Client: The target is a DUF3168 domain-containing protein from Desulfovibrio vulgaris, possibly one domain of it, and the binder is a minibinder of 81 residues. Here are both sequences.
Target: MPHTPLWASVQGRLYDTEAPERAAMPYIVMTLVSDVSTPFADRCEVQFSIVSNRSSAEEAERIRSALIALYDDCDLPGVGTPNNLGMERTHATRVRDGGLWLYHITYEIWIAKL
Starting binder: MKIEKGDGYYAISFTTKKGEEPQVIFLANESEEEIISRFAKLFGLPPGASKEEIEKAYENSSDPLNRRLSIISALLLFLLQ

Predicted complex (target, then binder):
């Protein structure tokens, strides 16, 4: 059984930073874009990149919807520390490039200082 | 370094002198050997590095690297629920 609709939508193909050279599509790449310390908390930005090779955008849109349903405003469990902050979507773009649909969704995660 | 397989994922645990045993999640799209190789690359070790060498490198790793691993693991835990 799939764990979540998002997991099922890409058949578990979610990769950290880069996909394997011949990764089957669709897939998602997670990139930790920035990690900035502030006096109050650490601000982390994570980008999810959805990659689909269908001619229609329907598949990429379904994956985006499942991604948003899972991660919008979620409260991540203690992220490497006993601190736990929510997660906000800050940016989204969609690009058609060379037969691929590329959807980039960026989240901001705030992590309290110990 | 302990690698445990679940339904569609691997859970990696380190035992260190830091007193914590963080759990890192990887999706089971890769073999155990590929996961070990990715950790070796992450810590700047040769591809043939042993689990013991990787665990020692984790123990000596910087806070930014550990936070990155923790964030990715937390996101993946939500994915796997």
């Amino acid at each position: 059984m799939p764990h979540t609709p998002l997991w099922a939508s890409v058949q578990g193909r979610l990769y950290d930073t880069e996909a394997p050279e011949r990764a089957a599509m669709p897939y998602i790449v997670m990139t930790l874009v920035s990690d900035v310390s502030t006096p109050f908390a650490d601000r982390c930005e994570v980008q999810f990149s959805i990659v689909s090779n269908r001619s229609s955008a329907e598949e990429a849109e379904r994956i985006r919807s499942a991604l948003i349903a899972l991660y919008d405003d979620c409260d991540l469990p203690g992220v490497g520390t006993p601190n736990n902050l929510g997660m906000e979507r800050t940016h989204a773009t969609r690009v058609r490039d060379g037969g691929l649909w590329l959807y980039h969704i960026t989240y901001e995660i705030w992590i309290a200082k110990l | 370094m302990k690698i445990e397989k679940g339904d569609g994922y691997y859970a990696i645990s380190f035992t260190t002198k830091k007193g914590e045993e963080p759990q890192v999640i990887f999706l089971a799209n890769e073999s155990e050997e590929e996961i070990i190789s990715r950790f070796a690359k992450l810590f700047g070790l040769p591809p043939g590095a042993s689990k013991e060498e990787i665990e020692k490198a984790y123990e000596n790793s910087s806070d930014p690297l550990n936070r990155r691993l923790s964030i990715i693991s937390a996101l993946l835990l939500f994915l796997l629920q």
How does the starting design sit on the target?

Consultant: Mostly through helix 3, near the binder's C-terminus. In the predicted complex, the nonpolar side chains of binder I71, I72, L75, L76, F78, L79 and L80 rest against a largely nonpolar surface that includes target L6, W7, L14, M30, C44, L70 and Y71. Charge pairs flank that core: binder R67 with target D42, and binder R68 with target D16. Binder strand 3 and the loop after it add L27, against target L14, and N29, whose side chain hydrogen-bonds to the backbone of target G12. Structures and outcomes alike are a model's estimate of the interface, with no experiment behind them.

Client: The starting design is the baseline, then. Take L to K at position 77. This leucine is in helix 3 but has no steady contact with the target. What does a lysine do there?

Consultant: The mutant is predicted to bind about as well as the baseline, so the baseline stays as it is. Neither the leucine nor the lysine holds a steady contact with the target. A position that doesn't touch the partner probably has little direct say in binding, even when a nonpolar side chain becomes a charged one.

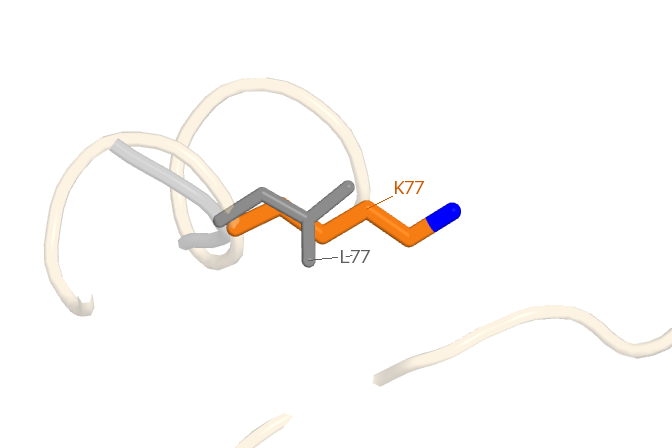
Close-up of L to K at position 77, with the old side chain in gray and the new one in orange; target residues would be blue, but none is close enough to be drawn. Dashes in these pictures mark polar contacts in a single prediction; the text follows the consensus of the predictions, so the two can differ.

Client: Next, I to W at position 71. This isoleucine is in helix 3 and lies against target C44 and I111. Does a large aromatic ring suit that spot?

Consultant: The tryptophan mutant is predicted to bind worse, and the baseline is kept. Isoleucine makes compact nonpolar contacts with C44 and I111. With tryptophan, the model finds no placement it can trust, so there are no new contacts to read. Both residues are largely nonpolar, so size is the likelier problem: the space here may not admit so bulky a side chain.

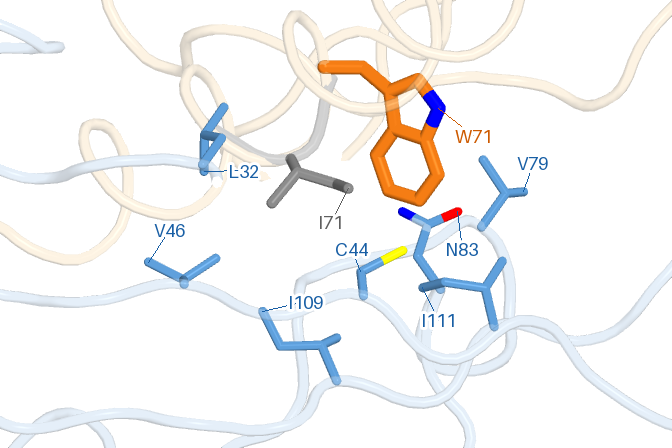
Close-up of I to W at position 71, with target residues including L32, C44, V79 and I111.

Client: What about R to Y at position 67? The arginine is in helix 3 and forms a salt bridge with target D42.

Consultant: Tyrosine is predicted to bind worse here, so the arginine stays. It carries no positive charge to pair with the aspartate, and that loss is a reasonable explanation. The mutant's own pose is too uncertain to show what the ring touches instead.

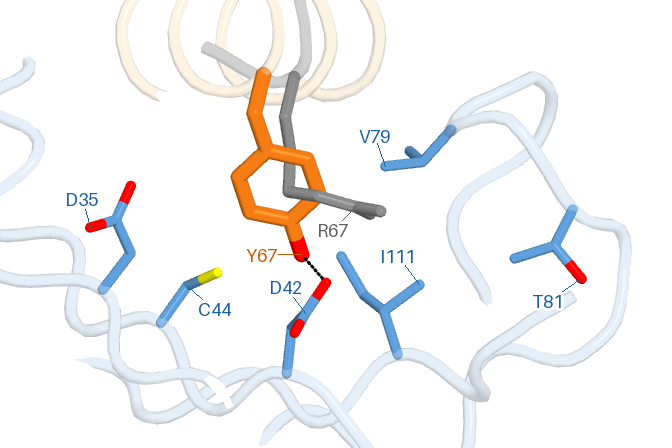
Close-up of R to Y at position 67, with target residues including D35, D42, C44 and I111.

Client: Same position, but R to L: a smaller, purely nonpolar side chain facing D42. How does that compare with the baseline?

Consultant: This mutant, too, is predicted to bind worse, and the baseline is unchanged. Leucine cannot form the salt bridge with target D42 either. Again the model offers no reliable pose, but two quite different uncharged side chains now fall short here, which fits the idea that the positive charge matters.

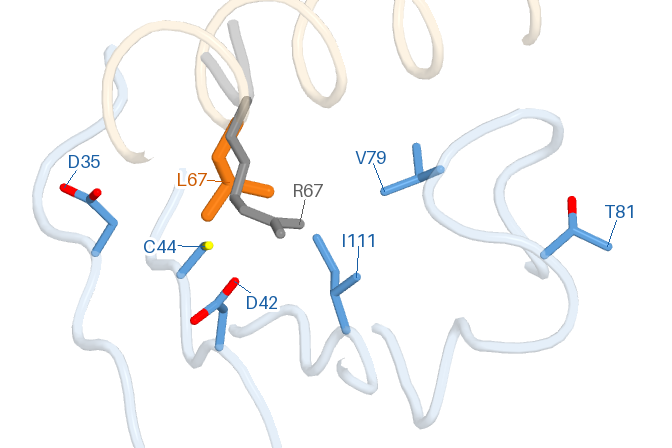
Close-up of R to L at position 67, with target residues including D35, D42, C44 and I111.

Client: Now the end of helix 3: L to E at position 80. The leucine's side chain lies against target H3, and its backbone hydrogen-bonds to the same residue.

Consultant: It is predicted to bind far worse, a large drop, and the leucine is retained. No dependable pose emerges for the glutamate, so the fate of the H3 contacts is unknown. Putting a charged side chain where a nonpolar one makes contact may be part of the cause.

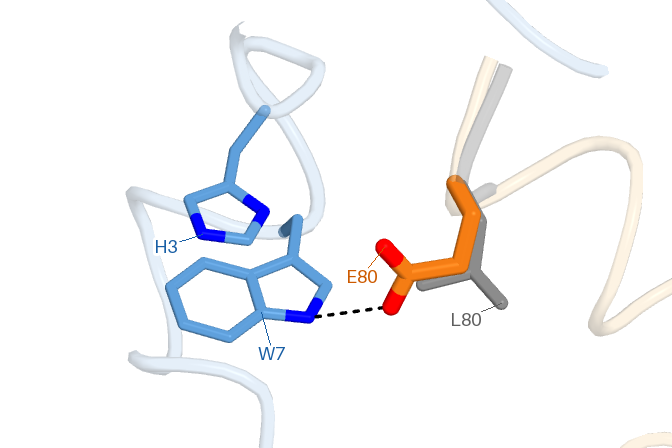
Close-up of L to E at position 80, with target residues H3 and W7.

Client: Moving to strand 3, consider L to F at position 27. The leucine touches target L14. Does a larger nonpolar side chain gain anything?

Consultant: No, the phenylalanine mutant is predicted to bind worse than the baseline, which carries on unaltered. Both side chains are nonpolar, so polarity is not the issue. The ring's extra bulk may be, though the model is unsure where the mutant sits and no contact confirms it.

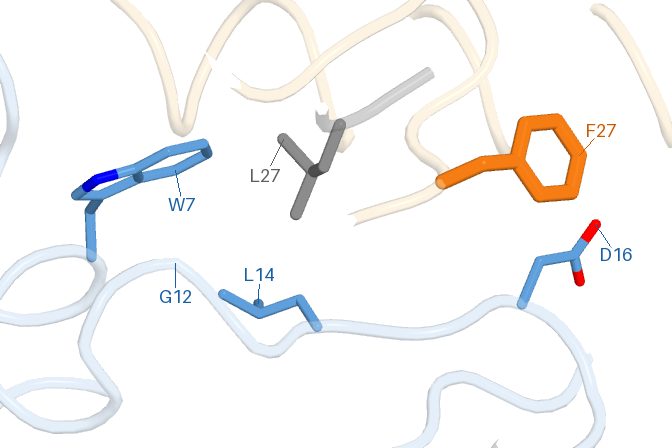
Close-up of L to F at position 27, with target residues W7, G12, L14 and D16.

Client: Then N to Y at position 29, in the loop after that strand. The asparagine side chain hydrogen-bonds to the backbone of target G12.

Consultant: Tyrosine is predicted to bind worse, and asparagine remains in the baseline. Asparagine is small and polar, and it makes a specific hydrogen bond. Tyrosine also has a polar group, but on a much larger aromatic side chain, which may not fit in the same place. The pose is too doubtful to say whether the G12 bond survives.

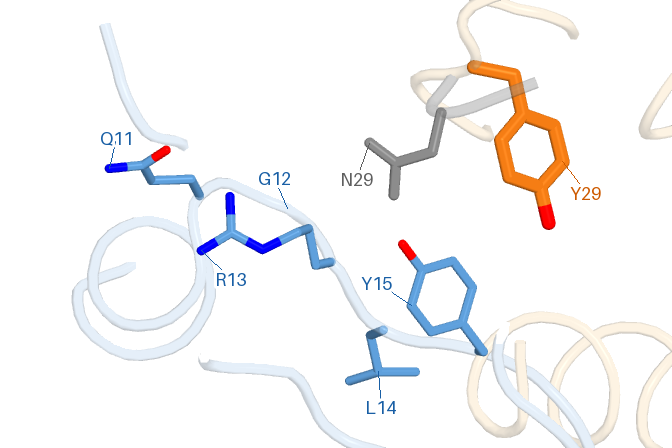
Close-up of N to Y at position 29, with the mutant laid onto the earlier design's pose and target residues including G12, R13, L14 and Y15.

Client: What of E to T at position 20? This glutamate is in a loop and has no steady contact with the target.

Consultant: The two are predicted to bind about equally well, so nothing is carried forward. Threonine makes no steady contact either. Elsewhere, binder N29 now rests against target R13 and E30 against target Y15, but these extra contacts bring no predicted gain. The swap itself looks neutral, as one might expect away from the interface.

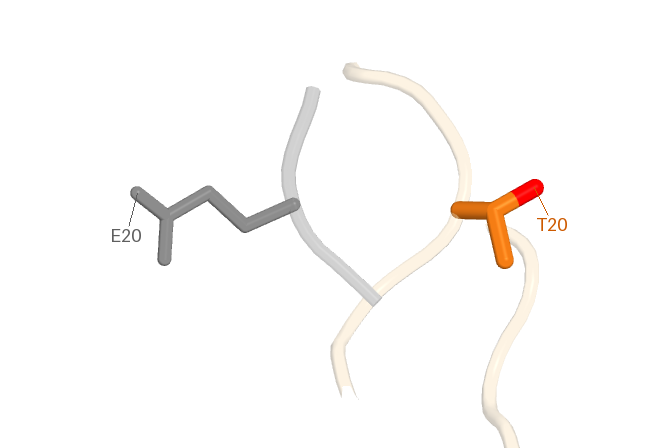
Close-up of E to T at position 20, with the old binder laid onto the new pose and no target residue close enough to be drawn.

Client: Back to helix 3, with F to M at position 78. The phenylalanine lies against target L70, Y71, C74, L76 and P77. Can a slimmer side chain without a ring hold that patch?

Consultant: It can: the mutant is predicted to bind better, and it becomes the new baseline. Methionine keeps the contacts with L70, Y71, C74 and P77, and gives up the one with L76. Binder A74 also gains contact with P77, while N29 loses its hydrogen bond to G12. The contact list is not clearly richer, so it doesn't explain the gain. Methionine's slimmer, still nonpolar side chain may simply suit this patch better.

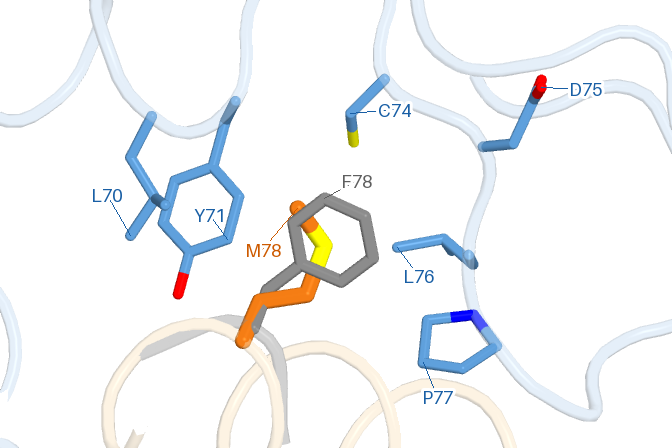
Close-up of F to M at position 78, with target residues including L70, Y71, C74 and P77.

Client: With M78 in place, try S to E at position 70. The serine is in helix 3 and only just reaches target V79.

Consultant: Glutamate is predicted to bind worse than the M78 baseline, which stands. It also makes only marginal contact with V79. N29 regains its bond to the G12 backbone and touches R13, but binder L75 loses target M30, and the backbone of L80 loses its hydrogen bond to H3. A negative charge beside a nonpolar valine has little to gain, which may contribute.

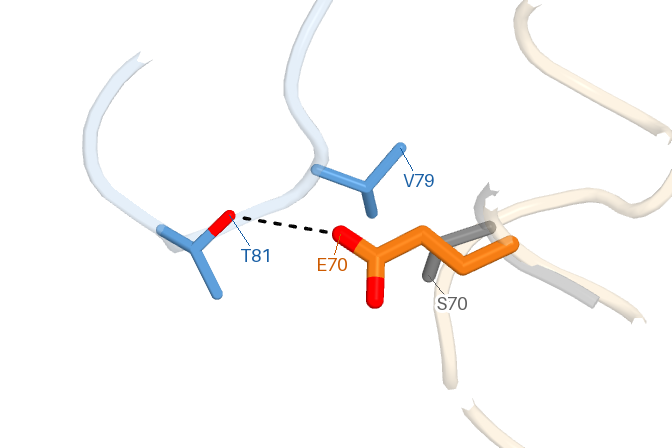
Close-up of S to E at position 70, with target residues V79 and T81.

Client: L to Q at position 80 returns to the leucine that meets target H3. Glutamine is polar but uncharged. Is that any easier to accommodate?

Consultant: Apparently not. It is predicted to bind far worse, and the baseline keeps its leucine. Glutamate had a charge to blame, whereas glutamine has none, so charge cannot be the whole story at this position. Losing a nonpolar side chain is a reason that fits both, though once more the pose is too unsure to show what replaces the H3 contacts.

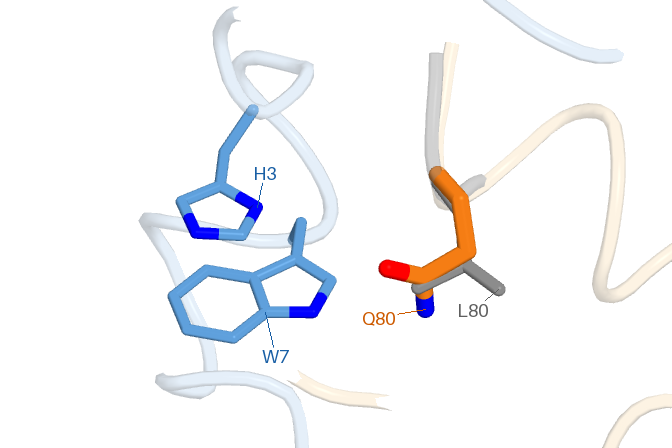
Close-up of L to Q at position 80, with target residues H3 and W7.

Client: Does R to Y at position 67 look any different now that the baseline has M78? The arginine still pairs with target D42, and it also lies against I111.

Consultant: It is predicted to bind far worse, a larger drop than the same mutation shows in the starting design. The arginine stays. The likely reason is unchanged: tyrosine has no positive charge to offer D42. Why the penalty grows is unclear, because this mutant has no trustworthy pose either.

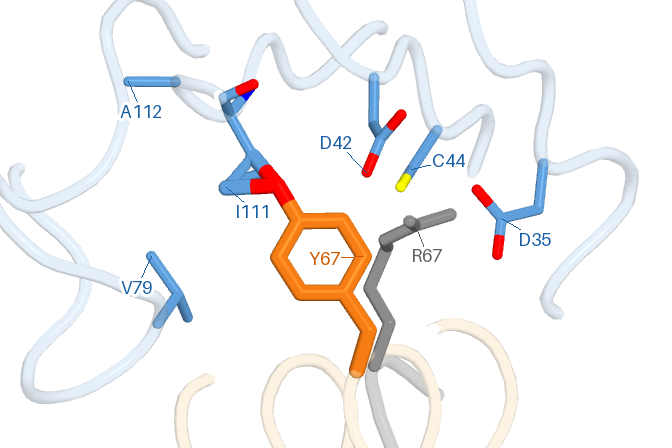
Close-up of R to Y at position 67 in the M78 baseline, with target residues including D35, D42, C44 and I111.

Client: Consider E to K at position 34, in helix 1. The glutamate has no steady contact with the target, but the mutation reverses its charge.

Consultant: This mutant is predicted to bind worse, and the baseline holds. Lysine makes no steady contact either, so any effect is indirect. Binder R38 gains a salt bridge with target D16, and N29 touches Y15. Against that, the backbone hydrogen bonds from D7 and L80 to H3 disappear, as does the one between L79 and T4. These shifts go along with the weaker prediction, but they don't show how position 34 causes it.

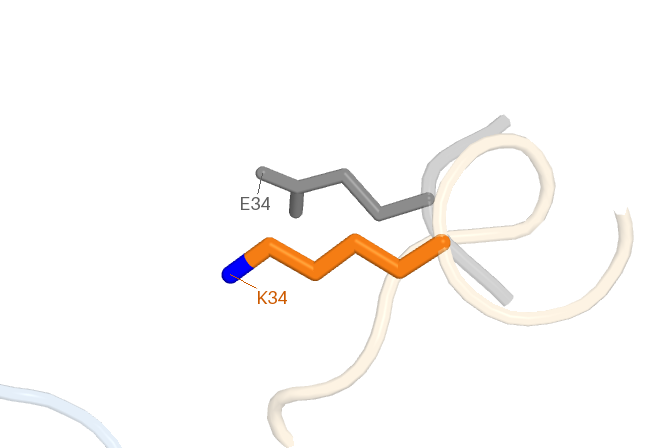
Close-up of E to K at position 34, with the old binder laid onto the new pose and no target residue close enough to be drawn.

Client: One more at the helix end: L to M at position 80. This time the replacement is nonpolar, like the leucine.

Consultant: Even so, it is predicted to bind far worse, and leucine is kept. Methionine touches target M1 instead of H3, and the backbone bond to H3 goes too. Nearby, L79 loses its backbone bond to T4, and M78 loses L70. New polar contacts from N29, R38 and K41 don't make up for this. Being nonpolar is evidently not enough at this position, and leucine's particular size and shape may matter as well.

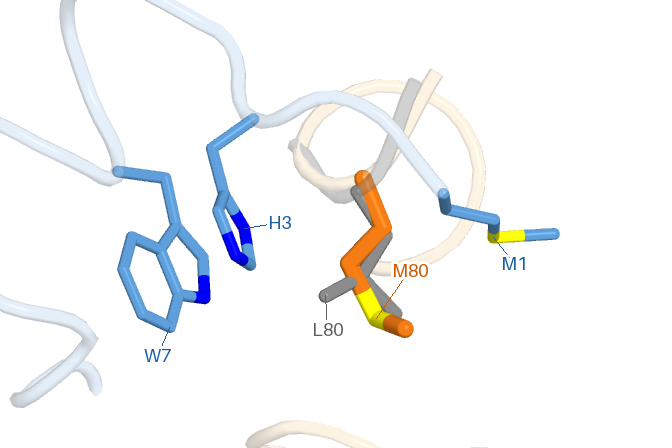
Close-up of L to M at position 80, with target residues M1, H3 and W7.

Client: Now L to H at position 76, in helix 3. The leucine sits against target M30, so this puts a polar ring into a nonpolar contact.

Consultant: Despite that, histidine is predicted to bind far better, and the design with both M78 and H76 becomes the baseline. Histidine keeps M30 and adds L14. The N29 side chain now hydrogen-bonds to the backbones of G12 and L14 and touches R13. Some contacts go: L27 with L14, L75 with M87, and M78 with P77. The ring's ability to reach both L14 and M30 may help, but the contacts alone don't account for so large a gain.

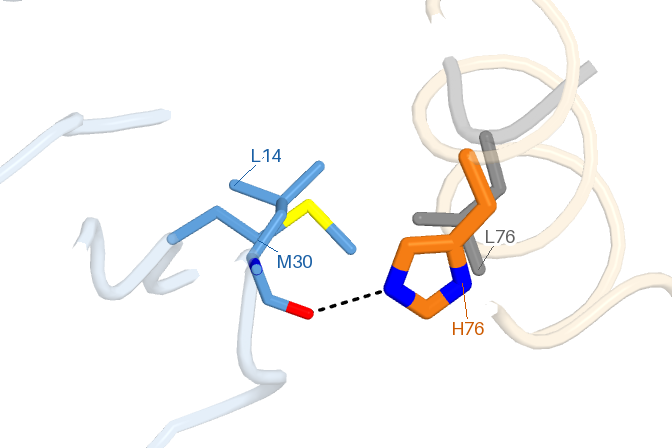
Close-up of L to H at position 76, with target residues L14 and M30.

Client: Against that baseline, what about R to A at position 38? The arginine is in helix 1, and its side chain hydrogen-bonds to the backbones of target D16 and E18.

Consultant: The alanine mutant is predicted to bind far worse, so the arginine stays. Alanine reaches nothing steadily. Its side chain is short and has no polar group, so the loss of both hydrogen bonds is a natural explanation. N29 also loses its bond to the L14 backbone, and a new salt bridge between binder R67 and target D35 doesn't compensate.

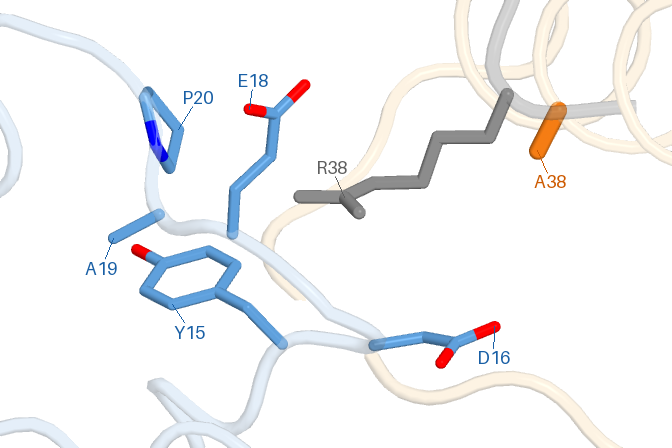
Close-up of R to A at position 38, with target residues including Y15, D16, E18 and P20.

Client: Take M to K at position 78. The methionine now lies against target L70, Y71, C74 and L76. Lysine is also long and flexible, but charged.

Consultant: Lysine is predicted to bind worse, and methionine is retained. The new side chain still touches L70, Y71 and C74, and it gains a hydrogen bond to the backbone of D75, but it loses L76. A charged group is probably a poor match for this mostly nonpolar patch, and the extra hydrogen bond doesn't offset that in the prediction.

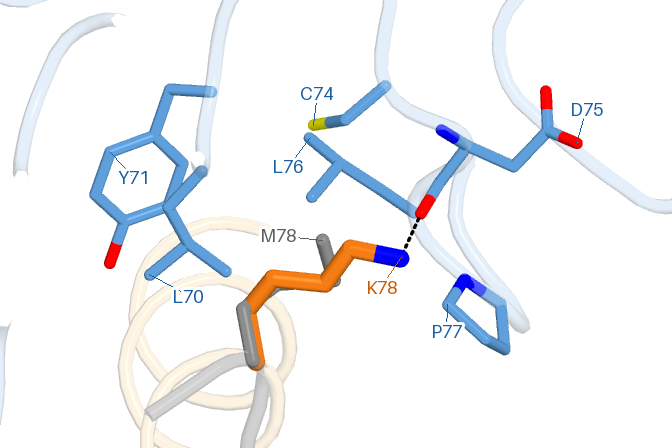
Close-up of M to K at position 78, with target residues including L70, Y71, C74 and D75.

Client: H to M at position 76 replaces the histidine that touches target L14 and M30 with a flexible nonpolar side chain. What happens?

Consultant: The predicted binding is far worse, and histidine keeps its place. Methionine holds on to M30 but loses L14. Some contacts appear elsewhere, including a salt bridge from R67 to D35, while R67 loses I111 and I71 loses L32. Methionine is nonpolar and reasonably long, so greasiness and length alone don't seem to replace whatever the histidine ring provides.

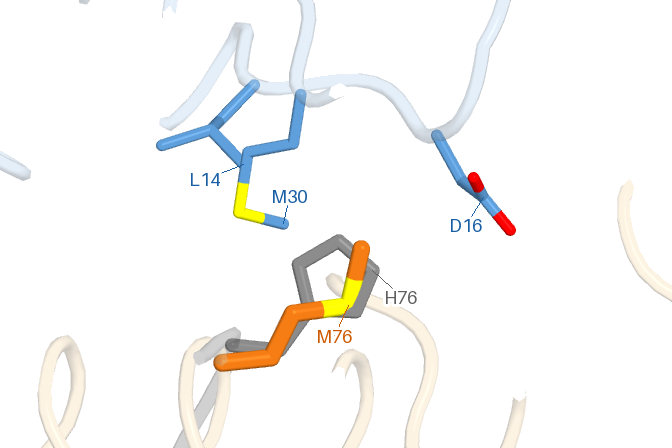
Close-up of H to M at position 76, with target residues L14, D16 and M30.

Client: And H to A at position 76, which removes most of the side chain?

Consultant: That is also predicted to bind far worse, and the baseline is unchanged. Alanine is too small to keep a steady contact, so L14 and M30 are both lost from this position. N29 loses its contacts with R13 and Y15 and its bond to the L14 backbone, although L27 returns to L14. The missing ring is the simplest explanation.

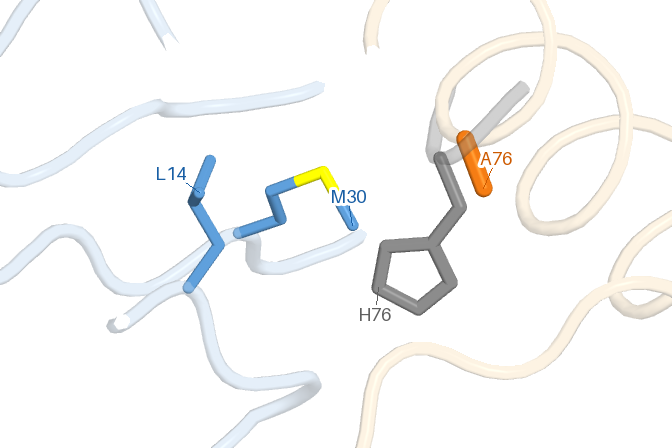
Close-up of H to A at position 76, with target residues L14 and M30.

Client: Which design is the overall best, and how does it differ from the start?

Consultant: The best is the baseline with F to M at position 78 and L to H at position 76. It is predicted to bind far better than the starting design, and the model is confident in its interface.
Final binder: MKIEKGDGYYAISFTTKKGEEPQVIFLANESEEEIISRFAKLFGLPPGASKEEIEKAYENSSDPLNRRLSIISALHLMLLQ

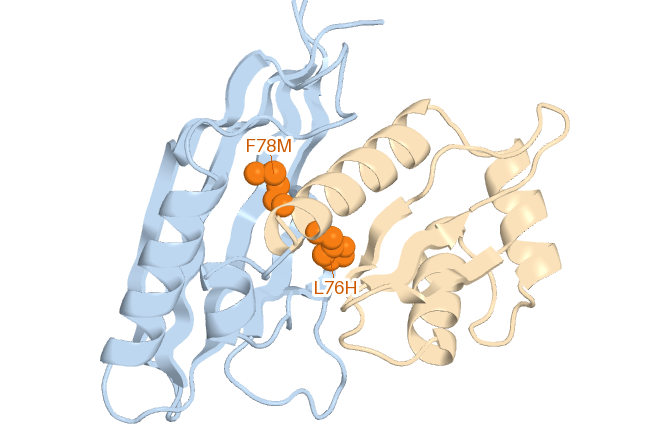
The whole final complex, with the target in pale blue, the binder in pale orange, and the side chains that differ from the start, at positions 76 and 78, as orange spheres.

Client: What does this target want from a binder, then?

Consultant: The predictions favor a mainly nonpolar helix with polar contacts around it. On helix 3, position 71 favors isoleucine over tryptophan, and position 78 favors methionine over phenylalanine, with lysine worse than methionine. Position 80 is the strictest: glutamate, glutamine and methionine all fall far below leucine. Binder I72, L75 and L79 also make nonpolar contacts in the final model, but no mutation tests them.

Position 76 is the exception to the nonpolar rule. Histidine is strongly favored over leucine, methionine and alanine, for reasons the contacts only partly show.

Around that core, the target's acidic residues and exposed backbone call for polar partners. Position 67 favors arginine, facing D42, and position 38 favors arginine over alanine, reaching the backbones of D16 and E18. R68 pairs with D16 and K41 with E18, though neither is tested. In the strand and its loop, leucine at 27 and asparagine at 29 are favored over the larger rings tried there.

What to avoid, on these predictions, is oversized rings at 27, 29 and 71, uncharged side chains at 67, and any of the tried replacements for L80. Positions without contact can be freer, as 20 and 77 suggest, but 34 shows that a charge reversal away from the interface can still carry a predicted cost.